Researcher: The target is a response regulatory domain-containing protein from Rosistilla, possibly one domain of it: MMPHALLLSTDLFFASRIKSAATEAGYEMSMGKSVEKVTLKDDLRVVIVDLATTGSTVEAISEHIHQQTPTAKLIAFGPHVQTGRLDAAREAGFDLVLTRGQLDRGLSQLFPEL

The starting binder is a nanobody: EVQLVESGGGLVQAGGSLGLSCSASGLTFSSYSFGWYRQAPGKQREFVARIFSNGVTIYADTVKGRFTISRDNAKNTVYLQMNSLKPEDTAVYYCSSHGIFVPDYWGQGTLVTVSS

In silico complex, binder last:
């Protein structure tokens, strides 16, 4: 079973870049908008959340993921100027919260070692 | 080698209290977040609480106000204080360690039984 990643975003530019990095890391990736409406695949290792375009609150995402797939890493990213959204994700229990620039520089580092 | 060892489980009456401990070795304790999870017979493992290296804590709705997670970096130990226990809290409780770019580690679990 290949490890799986989930991206919660509607931004196709970031989705394309993140998917390329997932493929290079040996991950299959699915994409969705709202955490409540996606099917969580087997062996889900990482959930990546685009704070600018996700359809769910960071609290709802955190609760859902921690309940349904407790071993998955929960990573958020967003515009550096949206400090309120970045801080809310940190307080909601995300494992890593990045600016868009940090995400771009660290794409290969998003995926847990196999 | 990372090892997590839970202790403190046992039988307690509904309404009572119980404290769990999780000793961690083989990791740089202060740089990890830690969690408590539980699994009742016939059910999926469920999230209970998590504490991050910066001190942030989060709780499942079912335990808010009753359970408190804490850590002591000097003793490499994570705690779960459980108050106002209910029969629904009966489960094997697992300690876990969470690093961003390393695998999670899990303890063997400690059984908590809450009798009515």
């Amino acid at each position: 079973m290949m490890p799986h990643a989930l991206l919660l975003s509607t931004d196709l530019f970031f989705a394309s870049r993140i998917k390329s990095a997932a493929t290079e890391a040996g991950y299959e990736m699915s994409m969705g908008k709202s955490v409540e409406k996606v099917t969580l695949k087997d062996d889900l290792r990482v959930v990546i959340v685009d704070l600018a375009t996700t359809g769910s609150t960071v609290e709802a995402i955190s609760e859902h993921i921690h309940q349904q797939t407790p071993t998955a890493k929960l990573i958020a990213f967003g515009p550096h100027v949206q400090t309120g959204r970045l801080d809310a994700a940190r307080e909601a229990g995300f494992d890593l919260v990045l600016t868009r620039g940090q995400l771009d520089r660290g794409l290969s580092q998003l995926f847990p070692e196999l | 080698e990372v090892q997590l060892v839970e202790s403190g489980g046992g039988l307690v009456q509904a309404g009572g209290s119980l404290g769990l401990s999780c000793s961690a070795s083989g990791l740089t304790f202060s740089s990890y977040s830690f969690g408590w999870y539980r699994q009742a017979p016939g059910k999926q493992r469920e999230f209970v609480a998590r504490i991050f290296s910066n001190g942030v804590t989060i709780y499942a709705d079912t335990v808010k106000g009753r359970f408190t997670i804490s850590r002591d970096n000097a003793k490499n130990t994570v705690y779960l204080q459980m108050n106002s226990l209910k029969p629904e809290d009966t489960a094997v409780y697992y300690c876990s360690s969470h690093g961003i770019f390393v695998p999670d580690y899990w303890g063997q679990g400690t059984l908590v039984t809450v009798s009515s």

Numbering runs sequentially along each chain. Where do they meet?

Modeller: The binder's CDR3 loop lies against the target's Lys73, Asp95, Leu96 and Gln109. CDR2 and nearby framework residues cover the target's His66, Pro70, Glu91 and Gly93. All structures and outcomes here come from computation rather than experiment.

Researcher: The first step is H98R/G99L in CDR3. His98 grazes the target's Pro70 and Lys73, and Gly99 makes a backbone hydrogen bond to Lys73. Is the variant better, worse or the same?

Modeller: Better, by prediction, so both replacements stay. Arg98 forms a salt bridge with the target's Asp95, which the binder's Arg50 gives up, and hydrogen-bonds to the backbone of Pro70 and Ala72. Leu99 keeps the backbone bond. Arginine's reach and charge plausibly help, though neither replacement is tested alone.

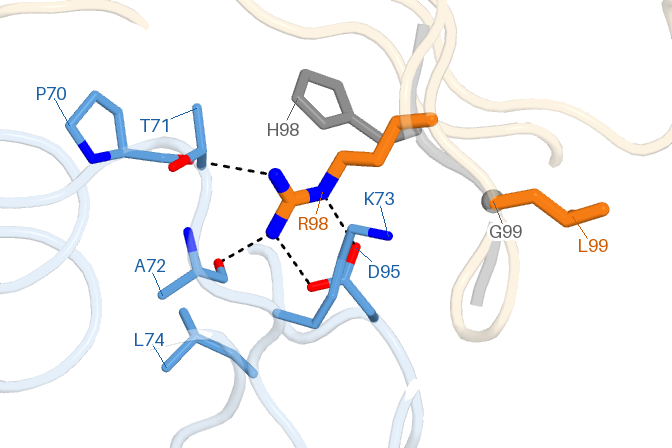
H98R/G99L near the target's Pro70, Ala72, Lys73 and Asp95, with old side chains gray, new ones orange and target residues blue. These views use one predicted model apiece and draw its polar contacts as dashes; a bond that most other predictions lack is treated as absent in the text.

Researcher: CDR3's Asp104 has a salt bridge with the target's Lys73. Does D104L gain or lose affinity?

Modeller: It is predicted to lose a great deal, and no reliable pose emerges. Leucine cannot pair with lysine's positive charge, which suggests the bridge matters. Asp104 stays.

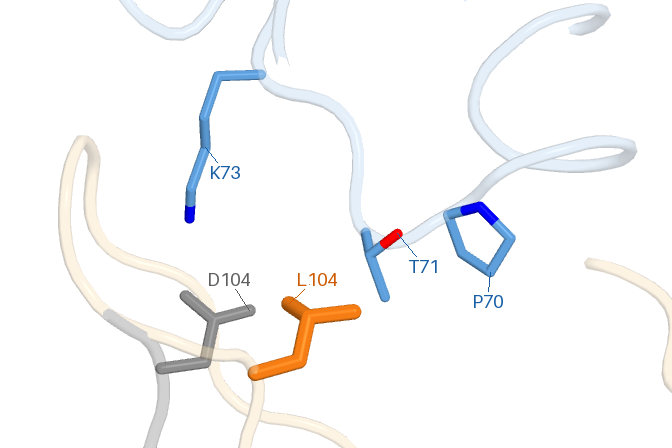
D104L beside the target's Pro70, Thr71 and Lys73.

Researcher: Take F52Y/R98E/I100M. CDR2's Phe52 rests on the target's Gly93 and Asp95, Arg98 pairs with Asp95, and Ile100 touches Lys73, Ile75 and Leu96. Tell me how binding compares with the best design so far.

Modeller: It is predicted to be far worse, with no dependable placement. Glu98 would face the like charge of the target's Asp95, though the other replacements may share the blame.

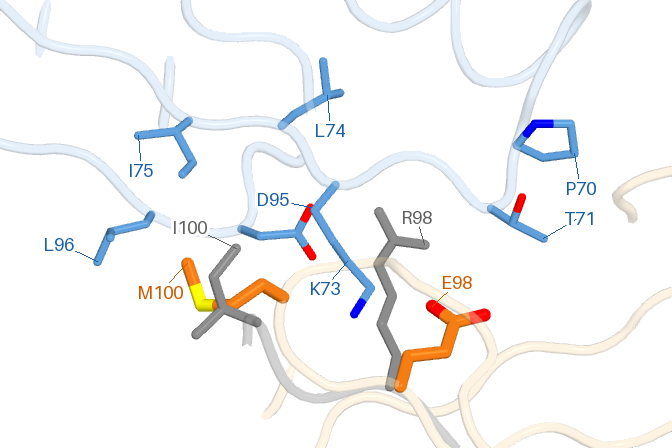
I100M and R98E laid onto the earlier pose, near the target's Lys73, Ile75, Asp95 and Leu96.

Researcher: Arg50 in CDR2 hydrogen-bonds to the target's His66. Could R50T boost binding?

Modeller: Yes, the prediction improves, and Thr50 is kept. It only brushes His66, but the binder's Tyr37 now meets the target's Thr71, and its Tyr59 and Asp61 gain backbone hydrogen bonds with Gln67. Its Val102 loses one with Lys73. Perhaps the shorter side chain lets the framework settle differently.

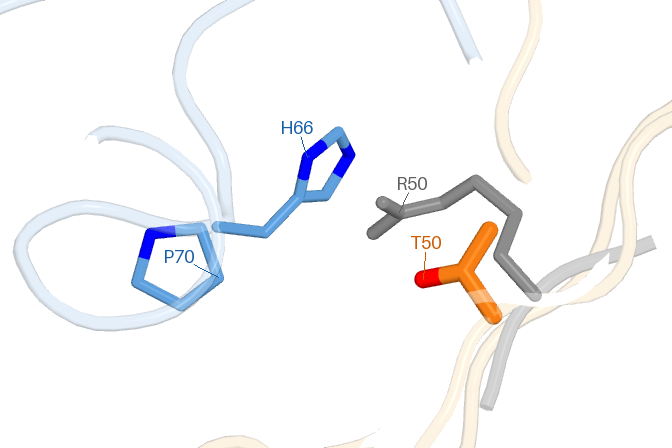
R50T beside the target's His66 and Pro70.

Researcher: CDR3's Phe101 lies against the target's Leu96 and Leu110. Is F101L better, worse or the same?

Modeller: Far worse in the prediction, which finds no convincing pose. Leucine is also hydrophobic, so the cause may be its size or shape in this setting. Phe101 stays.

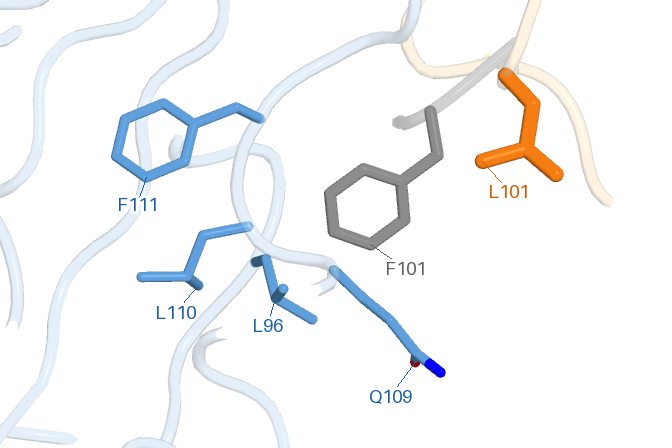
F101L laid onto the earlier pose, near the target's Leu96, Gln109 and Leu110.

Researcher: CDR2's Val56 touches the target's Glu91, and Phe101 still meets those two leucines. Does V56L/F101I gain or lose affinity?

Modeller: Predicted affinity falls sharply, and the pair is dropped. With no trustworthy complex, there are no contacts to show which replacement is responsible.

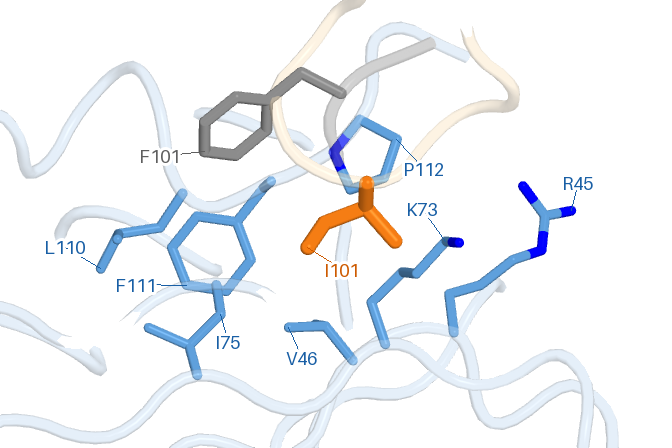
F101I with the target's Lys73, Ile75, Leu110 and Phe111.

Researcher: Phe52 sits on the target's Gly93, while Arg98 holds Asp95 and the backbone of Pro70 and Ala72. Tell me whether F52Y/R98D leaves binding better or worse.

Modeller: Much worse, as modelled, with the pose uncertain. Aspartate would turn the attraction to the target's Asp95 into repulsion. Tyr52 accompanies both acidic replacements, however, so their effects remain entangled.

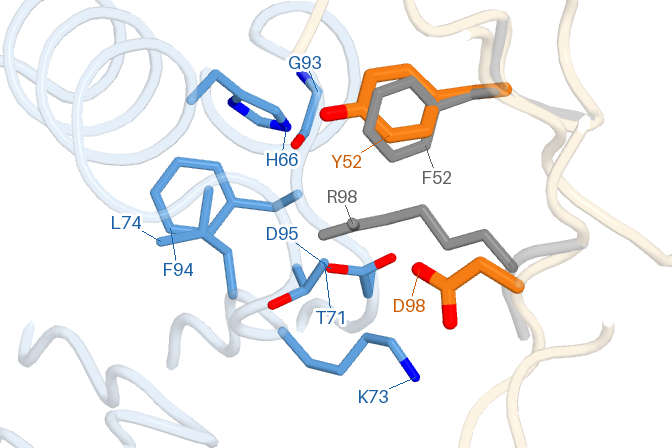
R98D and F52Y laid onto the earlier pose, near the target's Lys73, Gly93 and Asp95.

Researcher: Ser31 in CDR1 has no steady contact, and Ile100 lies against the target's Lys73, Ile75, Asp95 and Leu96. Could S31D/I100V boost binding?

Modeller: Yes, it is predicted to, and both carry forward. Val100 keeps the same partners, and Asp31 has no regular one. The binder's Val102 regains its backbone bond to Lys73, while its Asp61 and Lys64 lose links to the target's Gln67 and Glu63. A smaller side chain may seat CDR3 more snugly, but Asp31 could contribute too.

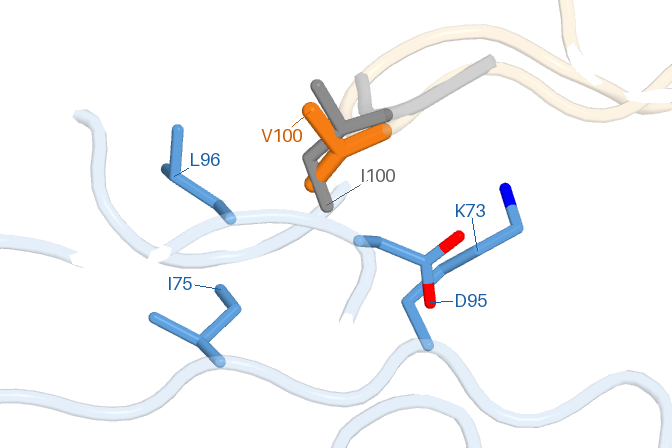
I100V among the target's Lys73, Ile75, Asp95 and Leu96.

Researcher: Val100 occupies that patch, and Phe101 touches the target's Leu96, Gln109 and Leu110. Is V100F/F101Y better, worse or the same?

Modeller: The prediction is far worse and gives no credible pose. A ring at 100 may crowd the patch, or tyrosine's hydroxyl may sit poorly among the target's leucines.

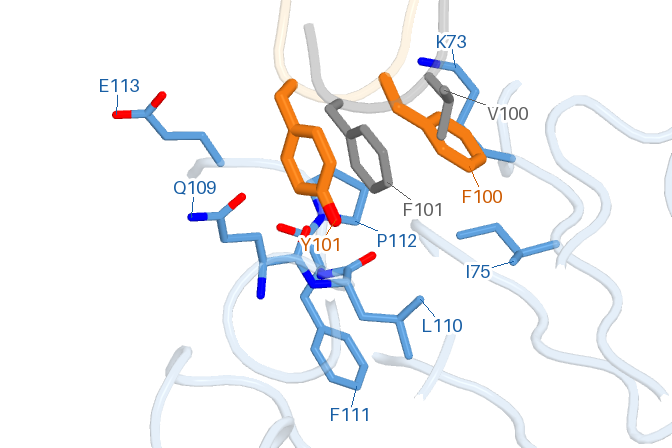
F101Y and V100F laid onto the earlier pose, near the target's Lys73, Ile75, Gln109 and Leu110.

Researcher: Phe52 covers the target's Gly93 and Asp95, and Arg98 retains its salt bridge and hydrogen bonds. Does F52I/R98M gain or lose affinity?

Modeller: It loses heavily in the prediction, with no settled pose. Methionine is long but lacks arginine's charge and hydrogen-bond donors, and isoleucine lacks a flat ring. Either loss could matter.

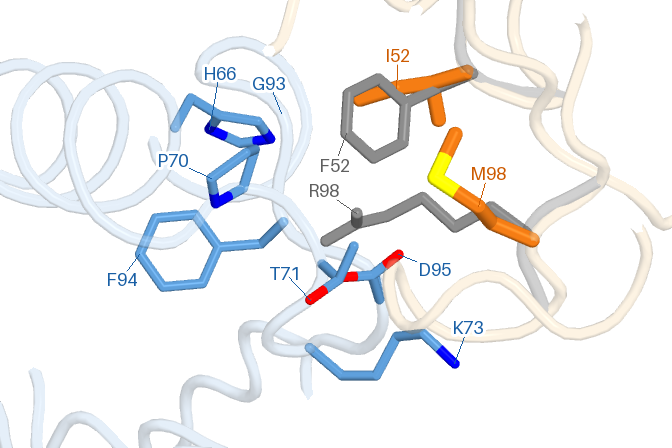
R98M and F52I laid onto the earlier pose, near the target's Pro70, Gly93 and Asp95.

Researcher: Phe52, Arg98 and Val100 all touch the target's Asp95, with Val100 also on Ile75 and Leu96. Tell me how F52Y/R98N/V100R leaves binding.

Modeller: Far weaker, by prediction, and the binder cannot be placed reliably. Asparagine cannot form the salt bridge, and Arg100 would bring positive charge near the target's Lys73. No single cause is isolated.

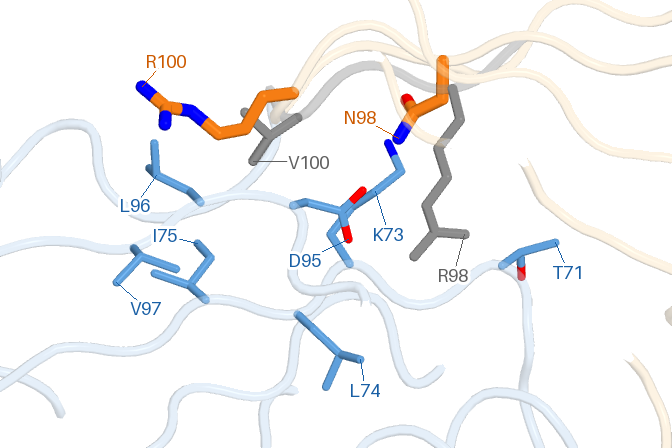
V100R and R98N laid onto the earlier pose, near the target's Lys73, Ile75, Asp95 and Leu96.

Researcher: Val56 contacts the target's Glu91, and Val100 the patch around Ile75 and Leu96. Could V56N/V100Q boost binding?

Modeller: No, predicted binding drops steeply, without a clear pose. Both swap a compact hydrophobic group for a polar amide, which may be costly to bury. Both valines stay.

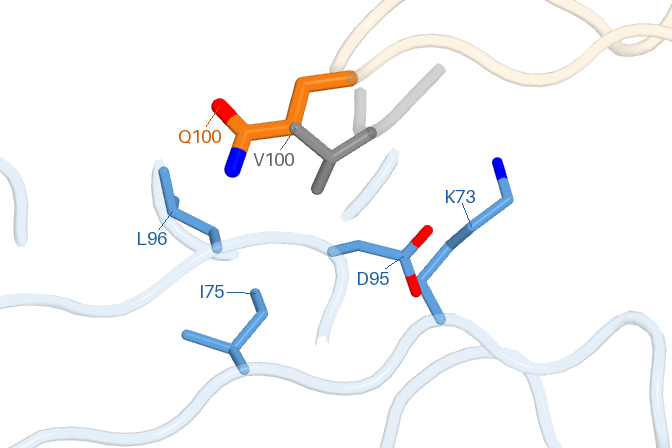
V100Q laid onto the earlier pose, near the target's Lys73, Ile75, Asp95 and Leu96.

Researcher: Thr50 and Ser53 in CDR2 have no steady contacts, while Phe101 meets the target's Leu96, Gln109 and Leu110. Is T50R/S53P/F101I better, worse or the same?

Modeller: Better, as computed, and this becomes the best design so far. Ile101 lies against the target's Gln109 and Glu113, with a backbone-to-backbone hydrogen bond to Glu113. Arg50 skims Asp95, and Pro53 has no lasting contact. The binder's Tyr37 and Arg98 gain hydrogen bonds to the backbone of Pro70 and Thr71 respectively, while its Tyr59 loses Gln67. F101I fared badly alongside V56L, so its effect seems to depend on the rest of the binder.

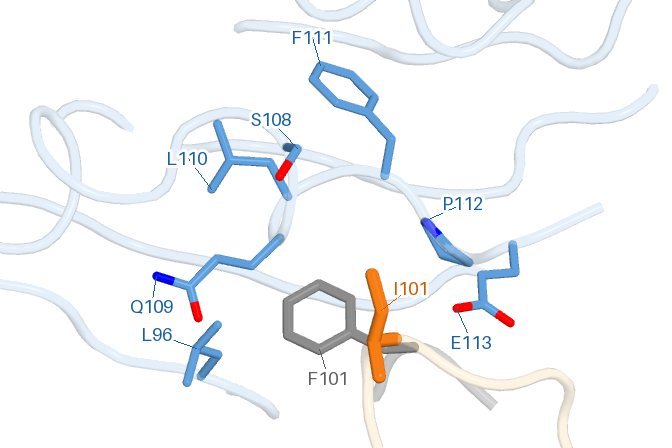
F101I near the target's Leu96, Gln109 and Glu113.

Researcher: Given Ile101's hold on the target's Gln109 and Glu113, does I101N gain or lose affinity?

Modeller: It loses predicted affinity, so Ile101 stays. Asn101 only grazes the target's Gln109, Phe111 and Glu113, and the backbone bond disappears. Isoleucine's branched hydrophobic bulk probably helps hold the loop there.

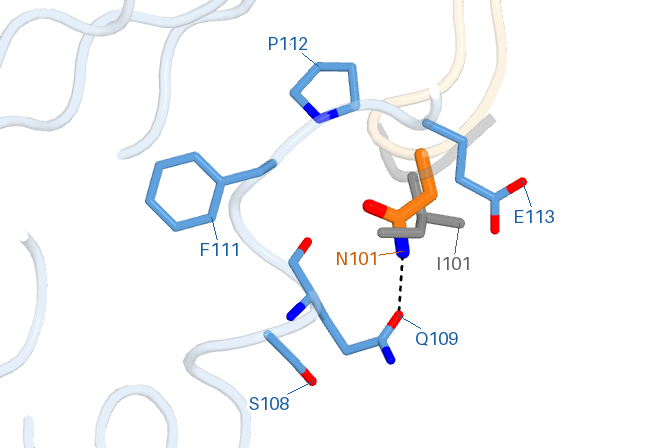
I101N near the target's Gln109, Phe111 and Glu113.

Researcher: Ile101 keeps those contacts, and its neighbour Val102 has a backbone bond to the target's Lys73. Tell me how I101F/V102G leaves binding.

Modeller: Far worse, according to the prediction. Phe101 returns to the target's Leu96 and Gln109 without the Glu113 bond, and the binder's Val100 loses Ile75. Gly102 keeps its bond to Lys73, but may make the loop too flexible. Its effect cannot be separated from that of Phe101.

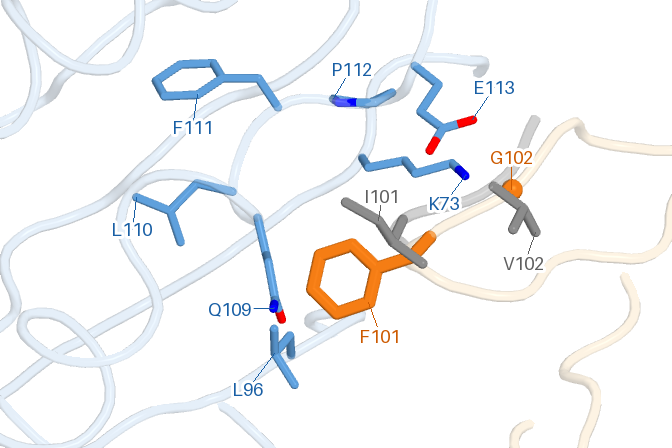
I101F/V102G near the target's Lys73, Leu96, Gln109 and Glu113.

Researcher: Arg98 engages the target's Thr71, Ala72, Lys73 and Asp95, and Val102 bonds to Lys73. Could R98W/V102W boost binding?

Modeller: No, a large loss is predicted, with no believable pose. The salt bridge to the target's Asp95 becomes impossible, and two bulky rings may not fit.

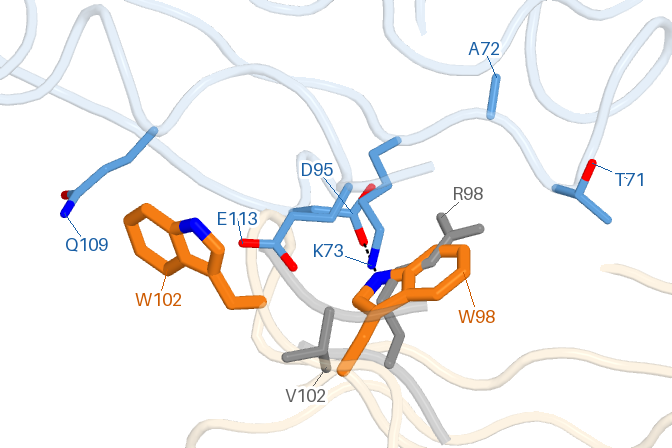
R98W/V102W near the target's Thr71, Lys73, Asp95 and Glu113.

Researcher: CDR1's Ser33 just reaches the target's Asp95, and Phe52 rests on Gly93 and Phe94. Is S33Y/F52D better, worse or the same?

Modeller: Far worse in the model, which cannot place the binder with confidence. Asp52 would trade a flat ring for negative charge near the target's Asp95, and Tyr33 may add crowding.

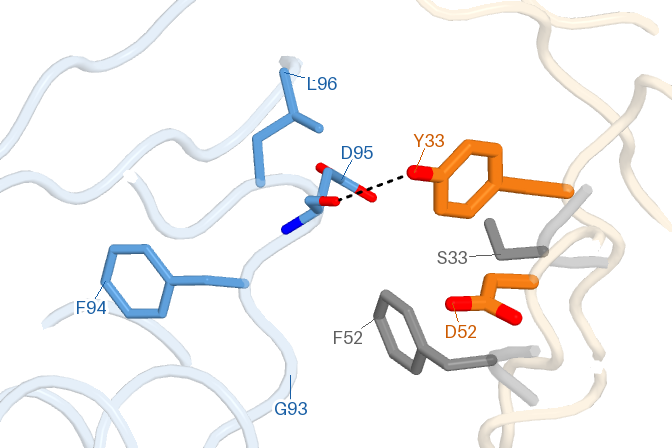
F52D and S33Y near the target's Gly93, Phe94 and Asp95.

Researcher: Val56 lies against the target's Glu91. Does V56T gain or lose affinity?

Modeller: Predicted affinity falls, and Val56 stays. Thr56 still touches Glu91, so the contacts do not explain the loss. The shapes are similar, which hints that a methyl suits this spot better than a hydroxyl.

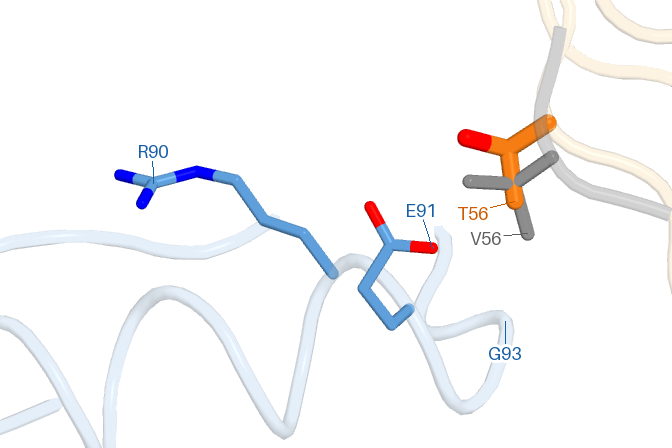
V56T beside the target's Arg90, Glu91 and Gly93.

Researcher: Which design comes out best overall?

Modeller: The one carrying S31D/S53P/H98R/G99L/I100V/F101I, with position 50 back to arginine. It is predicted to bind far better than the start, with a confidently modelled interface: EVQLVESGGGLVQAGGSLGLSCSASGLTFSDYSFGWYRQAPGKQREFVARIFPNGVTIYADTVKGRFTISRDNAKNTVYLQMNSLKPEDTAVYYCSSRLVIVPDYWGQGTLVTVSS

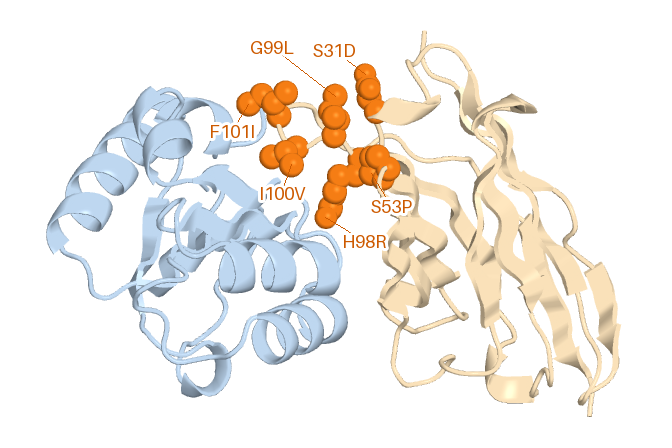
The final complex, with the target pale blue, the binder pale orange and side chains that differ from the start as orange spheres.

Researcher: What does this target want from a binder?

Modeller: The predictions favor a CDR3 anchored around the target's Lys73 and Asp95. On the binder, Arg98 pairs with Asp95, Asp104 pairs with Lys73, and residues 99, 100 and 102 make backbone hydrogen bonds with Lys73. A compact hydrophobic valine at 100 suits the target's Ile75 and Leu96. In the final setting, isoleucine at 101 suits Gln109 and Glu113.

Outside CDR3, they favor Phe52 over the target's Gly93 and Phe94, and Val56 against Glu91. The binder's unchanged Tyr37, Phe47 and Ile58 cover the region of Pro70 and His66.

The clearest things to avoid are losing the acid at 104, putting leucine or asparagine at 101, and putting threonine at 56. Replacing Arg98 or Phe52, or putting bulky or polar residues at 100, also fares badly in the predictions, though always alongside other replacements.